The target was a bacterial protein of the histidine phosphatase family.

Target sequence: MRLKNRIYVMRHGQSINNVLGIESCRLETQTPYALTEVGREQVIQSAASAPKFDVIYSSPYRRAIETAQIMGDSQGIEVSIEFLLHEFRLPPELDQQPYEVTKAIIHNPENDLNHTPIGDSETFDAMHSRLTNLLLEIDAKHENQSILLVSHGSPIETFIQIMENRNTGFGPFLDLPKNAHLIHLNSLNLIA

Starting minibinder sequence: MFKKVKMTEEELEEYIKELKEEYDVGDENFDVLKVNDKYFIVMQLGLNEDGFPEGYAINVSIID

Here is the predicted structure of the unmutated complex.
Amino acid sequence: MRLKNRIYVMRHGQSINNVLGIESCRLETQTPYALTEVGREQVIQSAASAPKFDVIYSSPYRRAIETAQIMGDSQGIEVSIEFLLHEFRLPPELDQQPYEVTKAIIHNPENDLNHTPIGDSETFDAMHSRLTNLLLEIDAKHENQSILLVSHGSPIETFIQIMENRNTGFGPFLDLPKNAHLIHLNSLNLIA
Amino acid sequence: MFKKVKMTEEELEEYIKELKEEYDVGDENFDVLKVNDKYFIVMQLGLNEDGFPEGYAINVSIID
Repeated sequence: MRLKNRIYVMRHGQSINNVLGIESCRLETQTPYALTEVGREQVIQSAASAPKFDVIYSSPYRRAIETAQIMGDSQGIEVSIEFLLHEFRLPPELDQQPYEVTKAIIHNPENDLNHTPIGDSETFDAMHSRLTNLLLEIDAKHENQSILLVSHGSPIETFIQIMENRNTGFGPFLDLPKNAHLIHLNSLNLIA
Repeated sequence: MFKKVKMTEEELEEYIKELKEEYDVGDENFDVLKVNDKYFIVMQLGLNEDGFPEGYAINVSIID
């Protein structure tokens, strides 16, 4: 994928659900899970070394908005909300459950969450498609701008796969990006 | 959908009331987040065909 703009992605800073070790994967239940003090400091550190942005988009999740607002305040940029940056949607039964429970379900060989939803969950294919379309839409709206997208672990791994021309789904050993870690997506398009 | 607006805090209370009436959104799908000197209003307006949340978000800057 060739981008006309400089597109960066960032995972939100450490949040309360990260410390509790639970999933937060539905909009209707996510607002208690704010950034921790550690999470705020992570974002402040990233802001201090960040490139200059022209535009900042955020997931509608509180922890992403708080992260984006710190980044925006550091550079005098207003935050725009982009709903398609939301976390991978899991069904209510897995929301607010320990990570071990959701990891076991995702990696259970009897499940195929890459192609078949569990309840009203997304699939990986659906997330890959929505984020591919989102990148193309954002890149079309702007010209020669530096753009920050603040999102979540699973979407950022998916952006990486998109830039590497892959669609390999949830792997057994996915390395989630660190909280508040800034990734320059254009730099990943070296093989395509 | 996204919008940026400026208003007083008194105007914000009436604005929230108007949004709830206009979009007929229940309280569980209407969030007001205060982040520093800004408010973010996030309305979940349902799911699209692929099961993704659709919504409307408003960034409110407070003026005196």

All structures and binding effects described here are computed rather than measured, and may be mistaken.

The first design combined Q44F and S61V. The binder's Gln44, in strand 3, had rested against the target's Leu27, while Ser61, in strand 4, only grazed the target's Glu78. The pair was predicted to impair binding severely, and the starting sequence remained the best design so far. No reliable bound arrangement emerged, so neither substitution could be singled out.

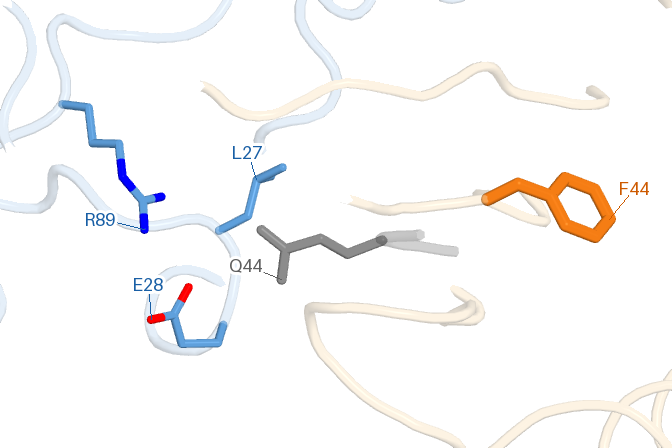
Q44F laid onto the starting pose near target Leu27, Glu28 and Arg89, with the old side chain gray, the new one orange and target residues blue. Throughout, dashed lines are the polar contacts of just the one model drawn; only those that persist from model to model count as bonds in the text.

A57N replaced a small strand 4 side chain that lay against the target's Ile81. It was computed to be unfavorable. Asn57 kept that contact and hydrogen-bonded to the Ile81 backbone, but the binder's Phe2 lost touch with Ile81 and its Lys38 lost a salt bridge to target Glu78. A larger, polar group may have disturbed the fit around this hydrophobic residue.

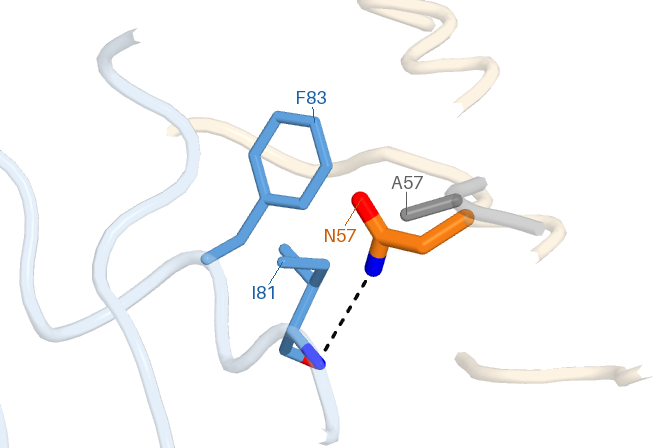
A57N beside target Ile81 and Phe83.

In strand 4, E54W put a large aromatic ring where glutamate had scarcely reached the target's Phe83. Predicted binding was essentially unchanged, and the substitution was not kept. Tryptophan came no more fully into contact with Phe83, and the binder's Pro53 slipped off target Leu27.

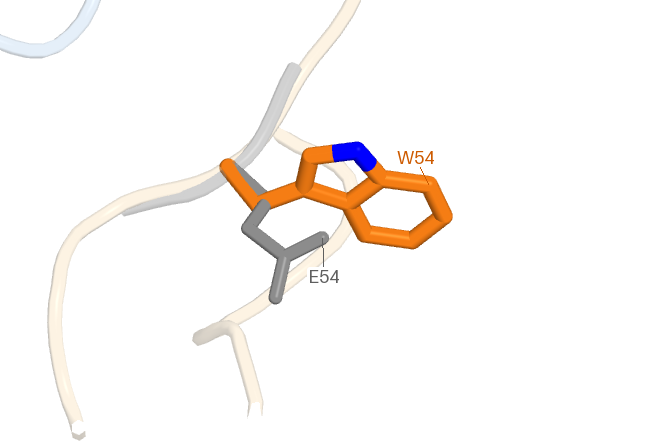
E54W, with no target residue near enough to be drawn.

The next design paired D31Y with Y56I. The binder's Asp31, in strand 2, had leaned on the target's Thr31, and Tyr56, in strand 4, had only brushed target Phe83. Together they were expected to help, and both were carried forward in the new best design so far. Tyr31 retained the threonine contact and added hydrogen bonds to target Gln30 and the backbone of Pro60, while the binder's Glu28 met the target's Glu28. Ile56 stayed peripheral. Tyrosine's reach and hydroxyl offered a plausible explanation, although this design alone could not divide the credit.

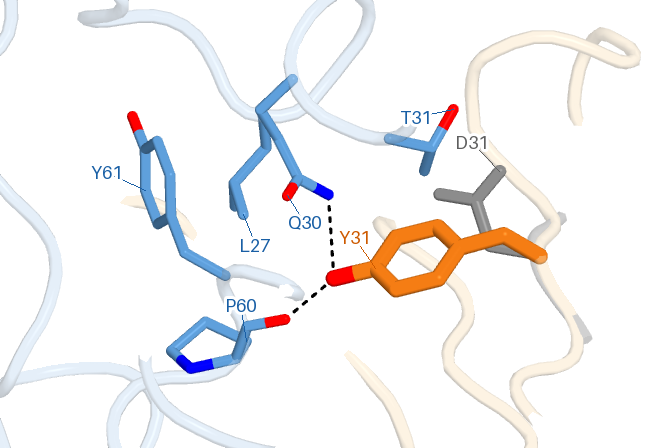
D31Y among target Leu27, Gln30, Thr31, Pro60 and Tyr61.

Y31T and F40V then shortened two aromatic side chains: the hydrogen-bonding Tyr31, and Phe40 of strand 3, which covered the target's Ile65, Gln69, Val79 and Ile81. The combination was predicted to impair binding. The binder's new threonine touched only target Thr31, and Val40 reached only Ile65. Nearby, the binder's Val35 left target Glu66, and its Lys38 left Gln69 and Glu78. Both replacements were probably too short, though their shares were unclear.

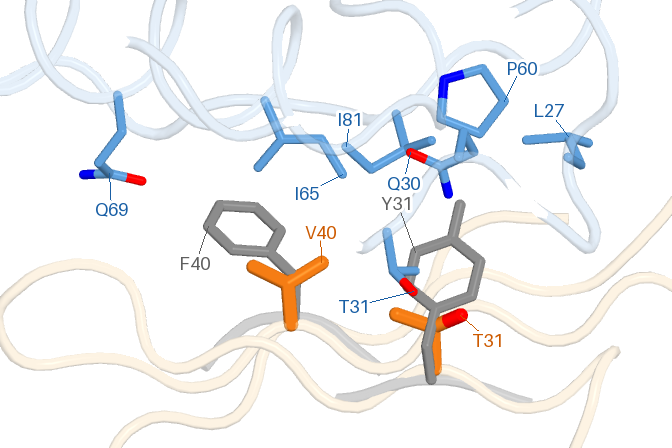
F40V and Y31T, with target residues including Gln30, Thr31, Pro60, Ile65, Gln69 and Ile81.

Y31T was also tried alone, again replacing the tyrosine that bonded to target Gln30 and Pro60. This too was computed to be unfavorable. Both bonds disappeared, and a new one from the binder's Gln44 to target Glu28 did not compensate. Threonine also has a hydroxyl, so what mattered was probably how far the tyrosine ring carried that group.

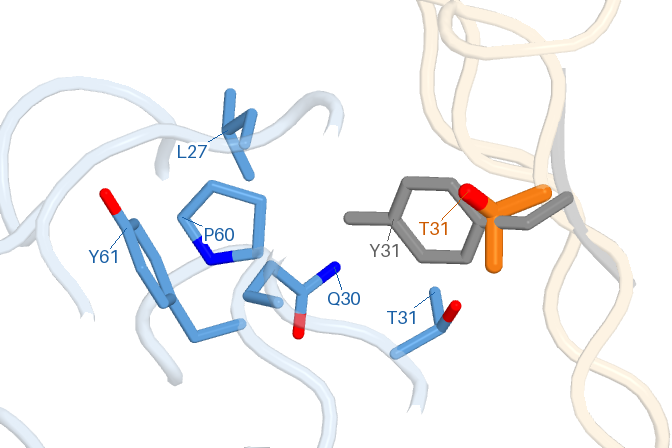
Y31T near target Leu27, Gln30, Thr31, Pro60 and Tyr61.

Acidic residues entered with Y31D and F52E, replacing the same tyrosine and a strand 4 phenylalanine that sat on the target's Leu84, Ala126 and Arg130. The design was expected to hurt binding and was set aside. Asp31 lacked the tyrosine's hydrogen bonds, while Glu52 lost Ala126 and lay against Leu84 and Arg130 without forming a salt bridge. Either change could have been responsible.

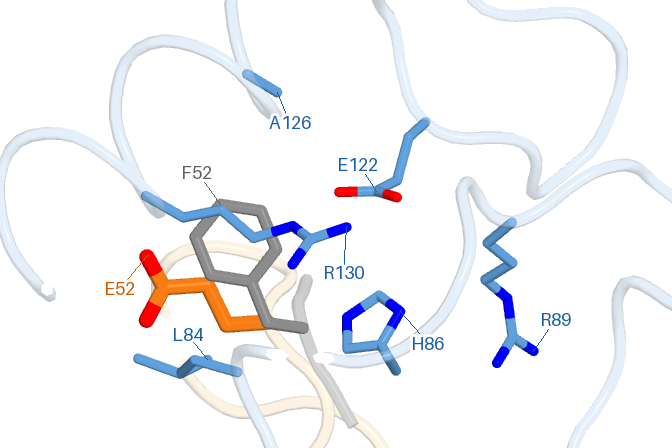
F52E among target Leu84, His86, Arg89, Glu122, Ala126 and Arg130.

E54F returned to the glutamate at the fringe of target Phe83. The substitution was predicted to improve binding, and joined D31Y and Y56I in the best design so far. Phe54 itself hardly met Phe83. Elsewhere, the binder's Tyr31 gained target Leu27 and its Gln44 packed against and hydrogen-bonded to target Glu28, while its Phe52 left Leu84. The benefit may have been indirect, but the contacts did not explain why tryptophan had made no difference in the starting sequence.

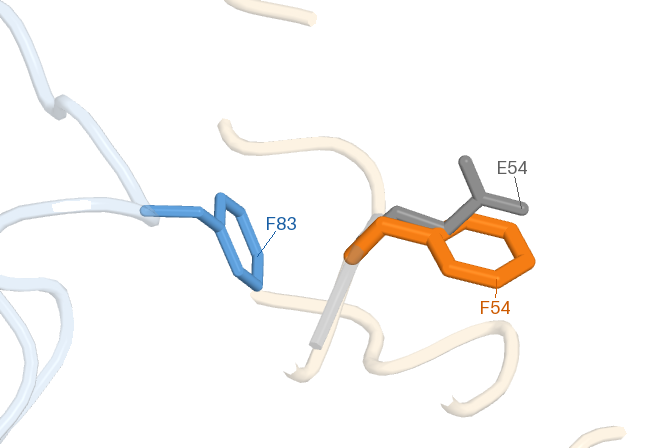
E54F beside target Phe83.

With F40M, a flexible chain replaced the ring spanning the target's Ile65, Gln69, Val79 and Ile81. The change was computed to be unfavorable. Met40 held both isoleucines but not Gln69 or Val79, and the recent gains at target Leu27 and Glu28 vanished. As valine had suggested, this patch seemed to need the breadth of a ring as well as hydrophobicity.

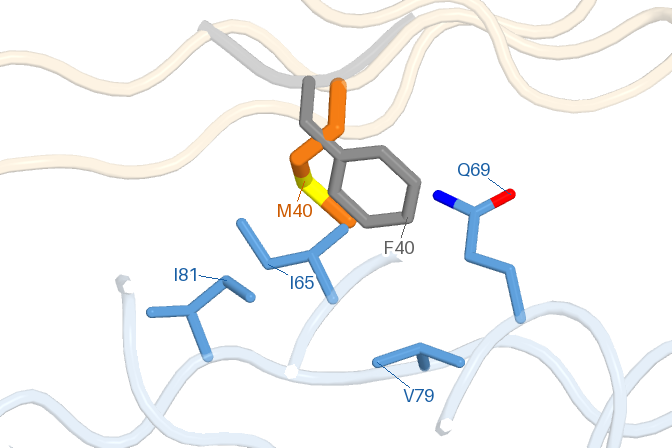
F40M against target Ile65, Gln69, Val79 and Ile81.

E28R reversed the charge of a binder loop residue that lay against the target's own Glu28. It was expected to hurt considerably. Arg28 made only glancing contact with that glutamate and formed no salt bridge, and the binder's Gln44 lost its hold there too. Opposite charges might have been expected to attract, and the contacts did not fully account for so large a penalty.

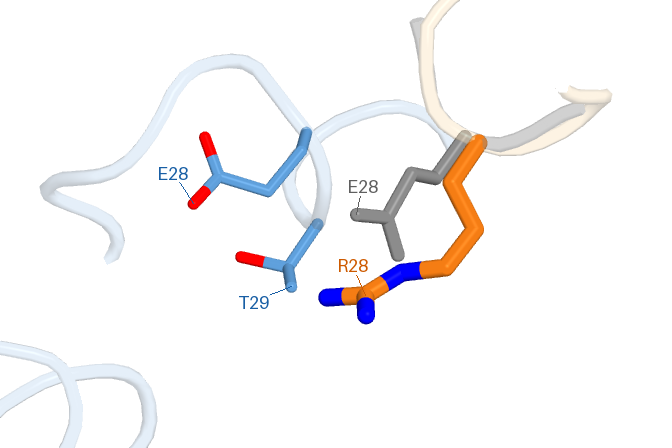
E28R near target Glu28 and Thr29.

In strand 3, L47D replaced a leucine that rested on the target's Arg89. A large impairment of binding was predicted. Asp47 did form a salt bridge with Arg89, and the backbone of the binder's Gly51 hydrogen-bonded to it as well, but the binder's Tyr31 left target Leu27 and its Gln44 left target Glu28. Charged groups give up favorable interactions with water when they pair, so the bridge may have been worth less than leucine's nonpolar packing.

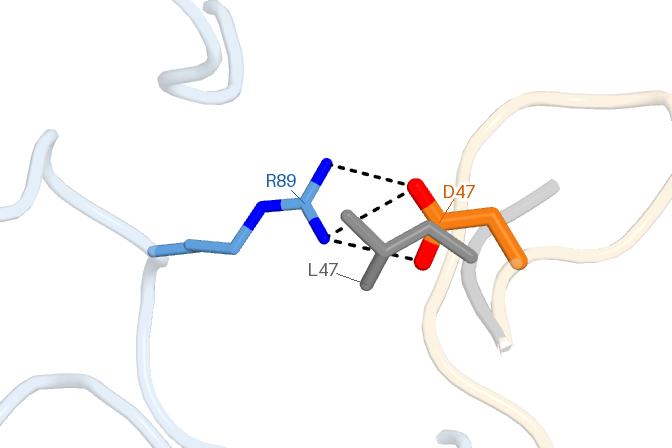
L47D beside target Arg89.

F2W enlarged the strand 1 ring that lay across the target's Ser80 and Ile81. This was computed to be unfavorable. Trp2 kept only Ser80, and the binder's Gln44 again parted from target Glu28. The bulkier indole apparently could not settle against Ile81 as phenylalanine had.

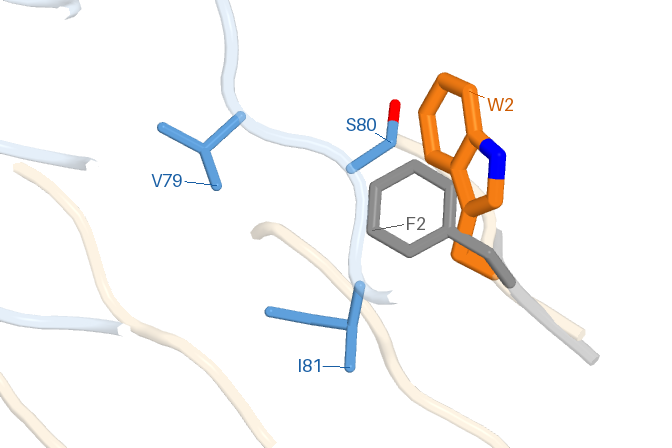
F2W along target Val79, Ser80 and Ile81.

Y31D was next made by itself, removing the ring that now touched target Leu27 and Thr31 and bonded to Gln30 and Pro60. The predicted impairment was large. Asp31 offered only a hydrogen bond to the target's Thr31, and the binder's Leu33 lost target Ile65. Because Ile56 was still present, this reversal supported tyrosine as a source of the earlier gain. Like threonine, aspartate was probably too short to span the site.

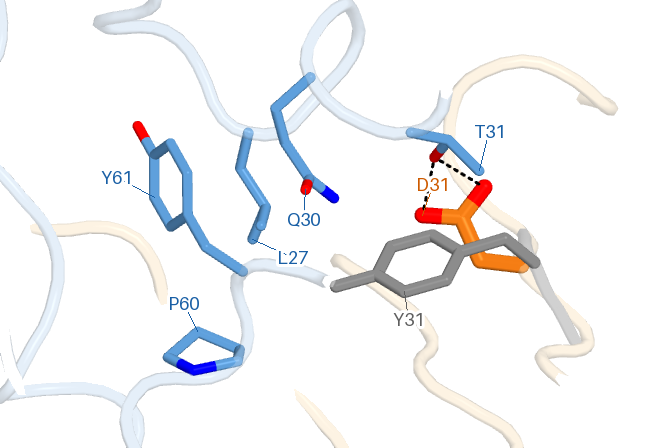
Y31D among target Leu27, Gln30, Thr31, Pro60 and Tyr61.

P53R exchanged a strand 4 proline, which touched the target's His86, for a long basic side chain. Its computed effect was about neutral, and proline was retained. Arg53 kept His86 and reached target Arg89, bringing like charges together. The binder's Phe52 gained target Leu84 and Ser129, whereas its Lys38 lost the Glu78 salt bridge and its Phe40 lost Gln69. Gains and losses may have cancelled.

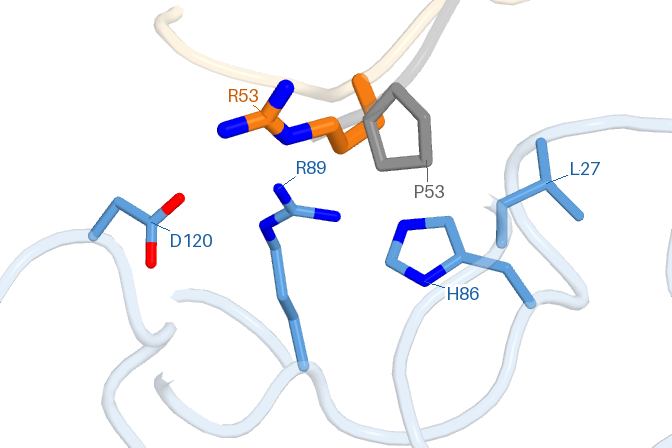
P53R near target Leu27, His86, Arg89 and Asp120.

F52Y added a hydroxyl to the ring seated on the target's Glu122, Ala126 and Arg130. It was expected to hurt. Tyr52 hydrogen-bonded to the Ala126 backbone and traded Glu122 for Leu84, while the binder's Tyr31 and Gln44 lost their contacts with target Leu27 and Glu28, respectively. Accommodating the hydroxyl may have shifted the binder at the expense of that loop.

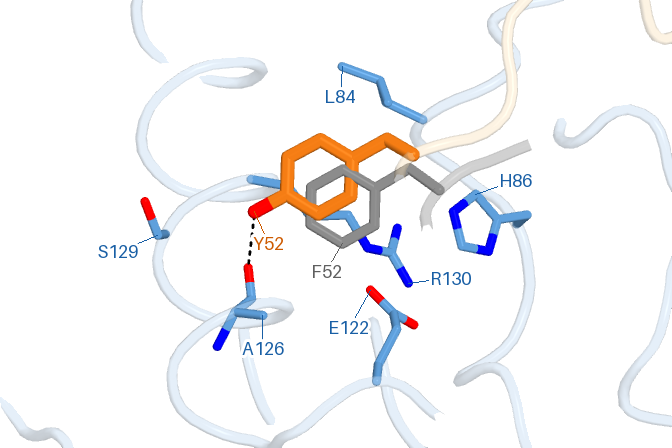
F52Y among target Leu84, His86, Glu122, Ala126, Ser129 and Arg130.

Two strand 3 residues changed together in K38R and Q44L. Lys38 had lain on the target's Gln69 and formed a salt bridge with Glu78, while Gln44 had touched target Leu27 and hydrogen-bonded to target Glu28. The pair was computed to be strongly unfavorable, and the complex could not be modelled with confidence. Leucine cannot make glutamine's hydrogen bond, and arginine presents its charge differently from lysine, but neither effect was isolated.

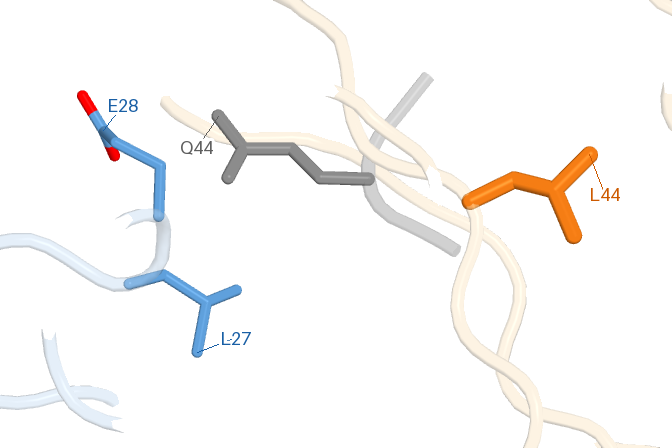
Q44L beside target Leu27 and Glu28.

K38S removed both the length and the charge of the lysine lying between target Gln69 and Glu78. Binding was predicted to be greatly impaired, again without a trustworthy bound structure. Serine could presumably reach neither partner. The salt bridge alone was unlikely to explain this, since the P53R design had lost it with little consequence.

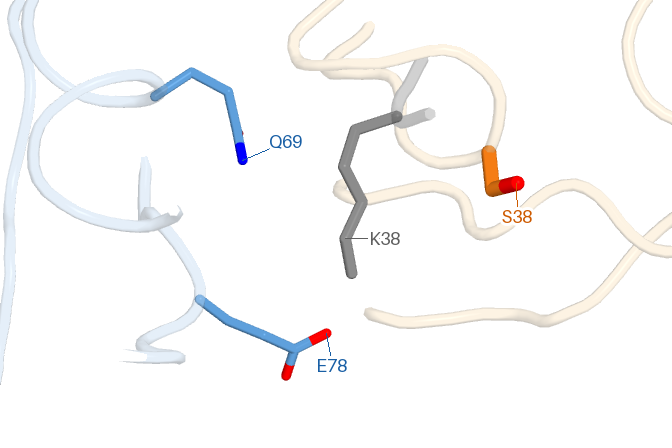
K38S laid onto the earlier design's pose, near target Gln69 and Glu78.

The best design overall carried D31Y, Y56I and E54F. It was predicted to bind much better than the starting sequence, with a confidently modelled interface.

Final sequence: MFKKVKMTEEELEEYIKELKEEYDVGDENFYVLKVNDKYFIVMQLGLNEDGFPFGIAINVSIID

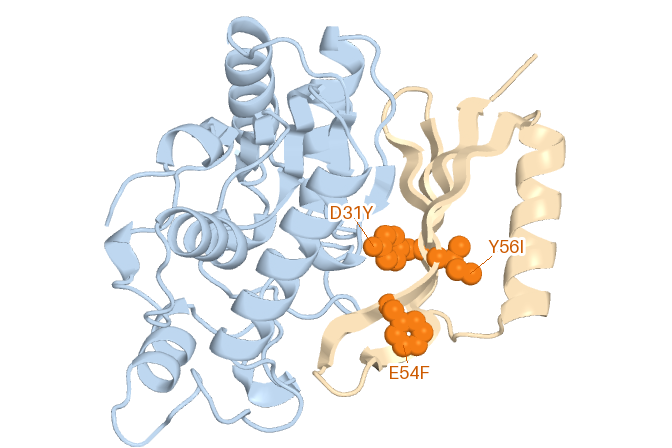
The whole final complex, with the target pale blue, the binder pale orange and the side chains that differ from the start as orange spheres.

For this target, the predictions favored well-fitted aromatic side chains at several binder positions. Position 31 called for tyrosine, long enough to pack on target Leu27 and Thr31 while bonding to Gln30 and Pro60. Phenylalanine was preferred at position 40 over target Ile65, Gln69, Val79 and Ile81, at position 2 against Ser80 and Ile81, and at position 52 against Glu122, Ala126 and Arg130. It also helped at position 54, despite little direct contact, whereas the contribution of Ile56 remained unknown.

Around these rings, the predictions favored keeping a small Ala57 against target Ile81, a nonpolar Leu47 on Arg89, a long, basic Lys38 near Gln69 and Glu78, and glutamate rather than arginine at binder position 28. The binder's Gln44 also seemed worth keeping, although it was only ever replaced alongside another residue, while position 53 tolerated arginine. The changes to avoid were shortening the side chains at 31 and 38, removing the ring at 40, enlarging the rings at 2 and 52, and trading nonpolar packing for a polar bond: at positions 47, 52 and 57, a new salt bridge or hydrogen bond came with weaker predicted binding.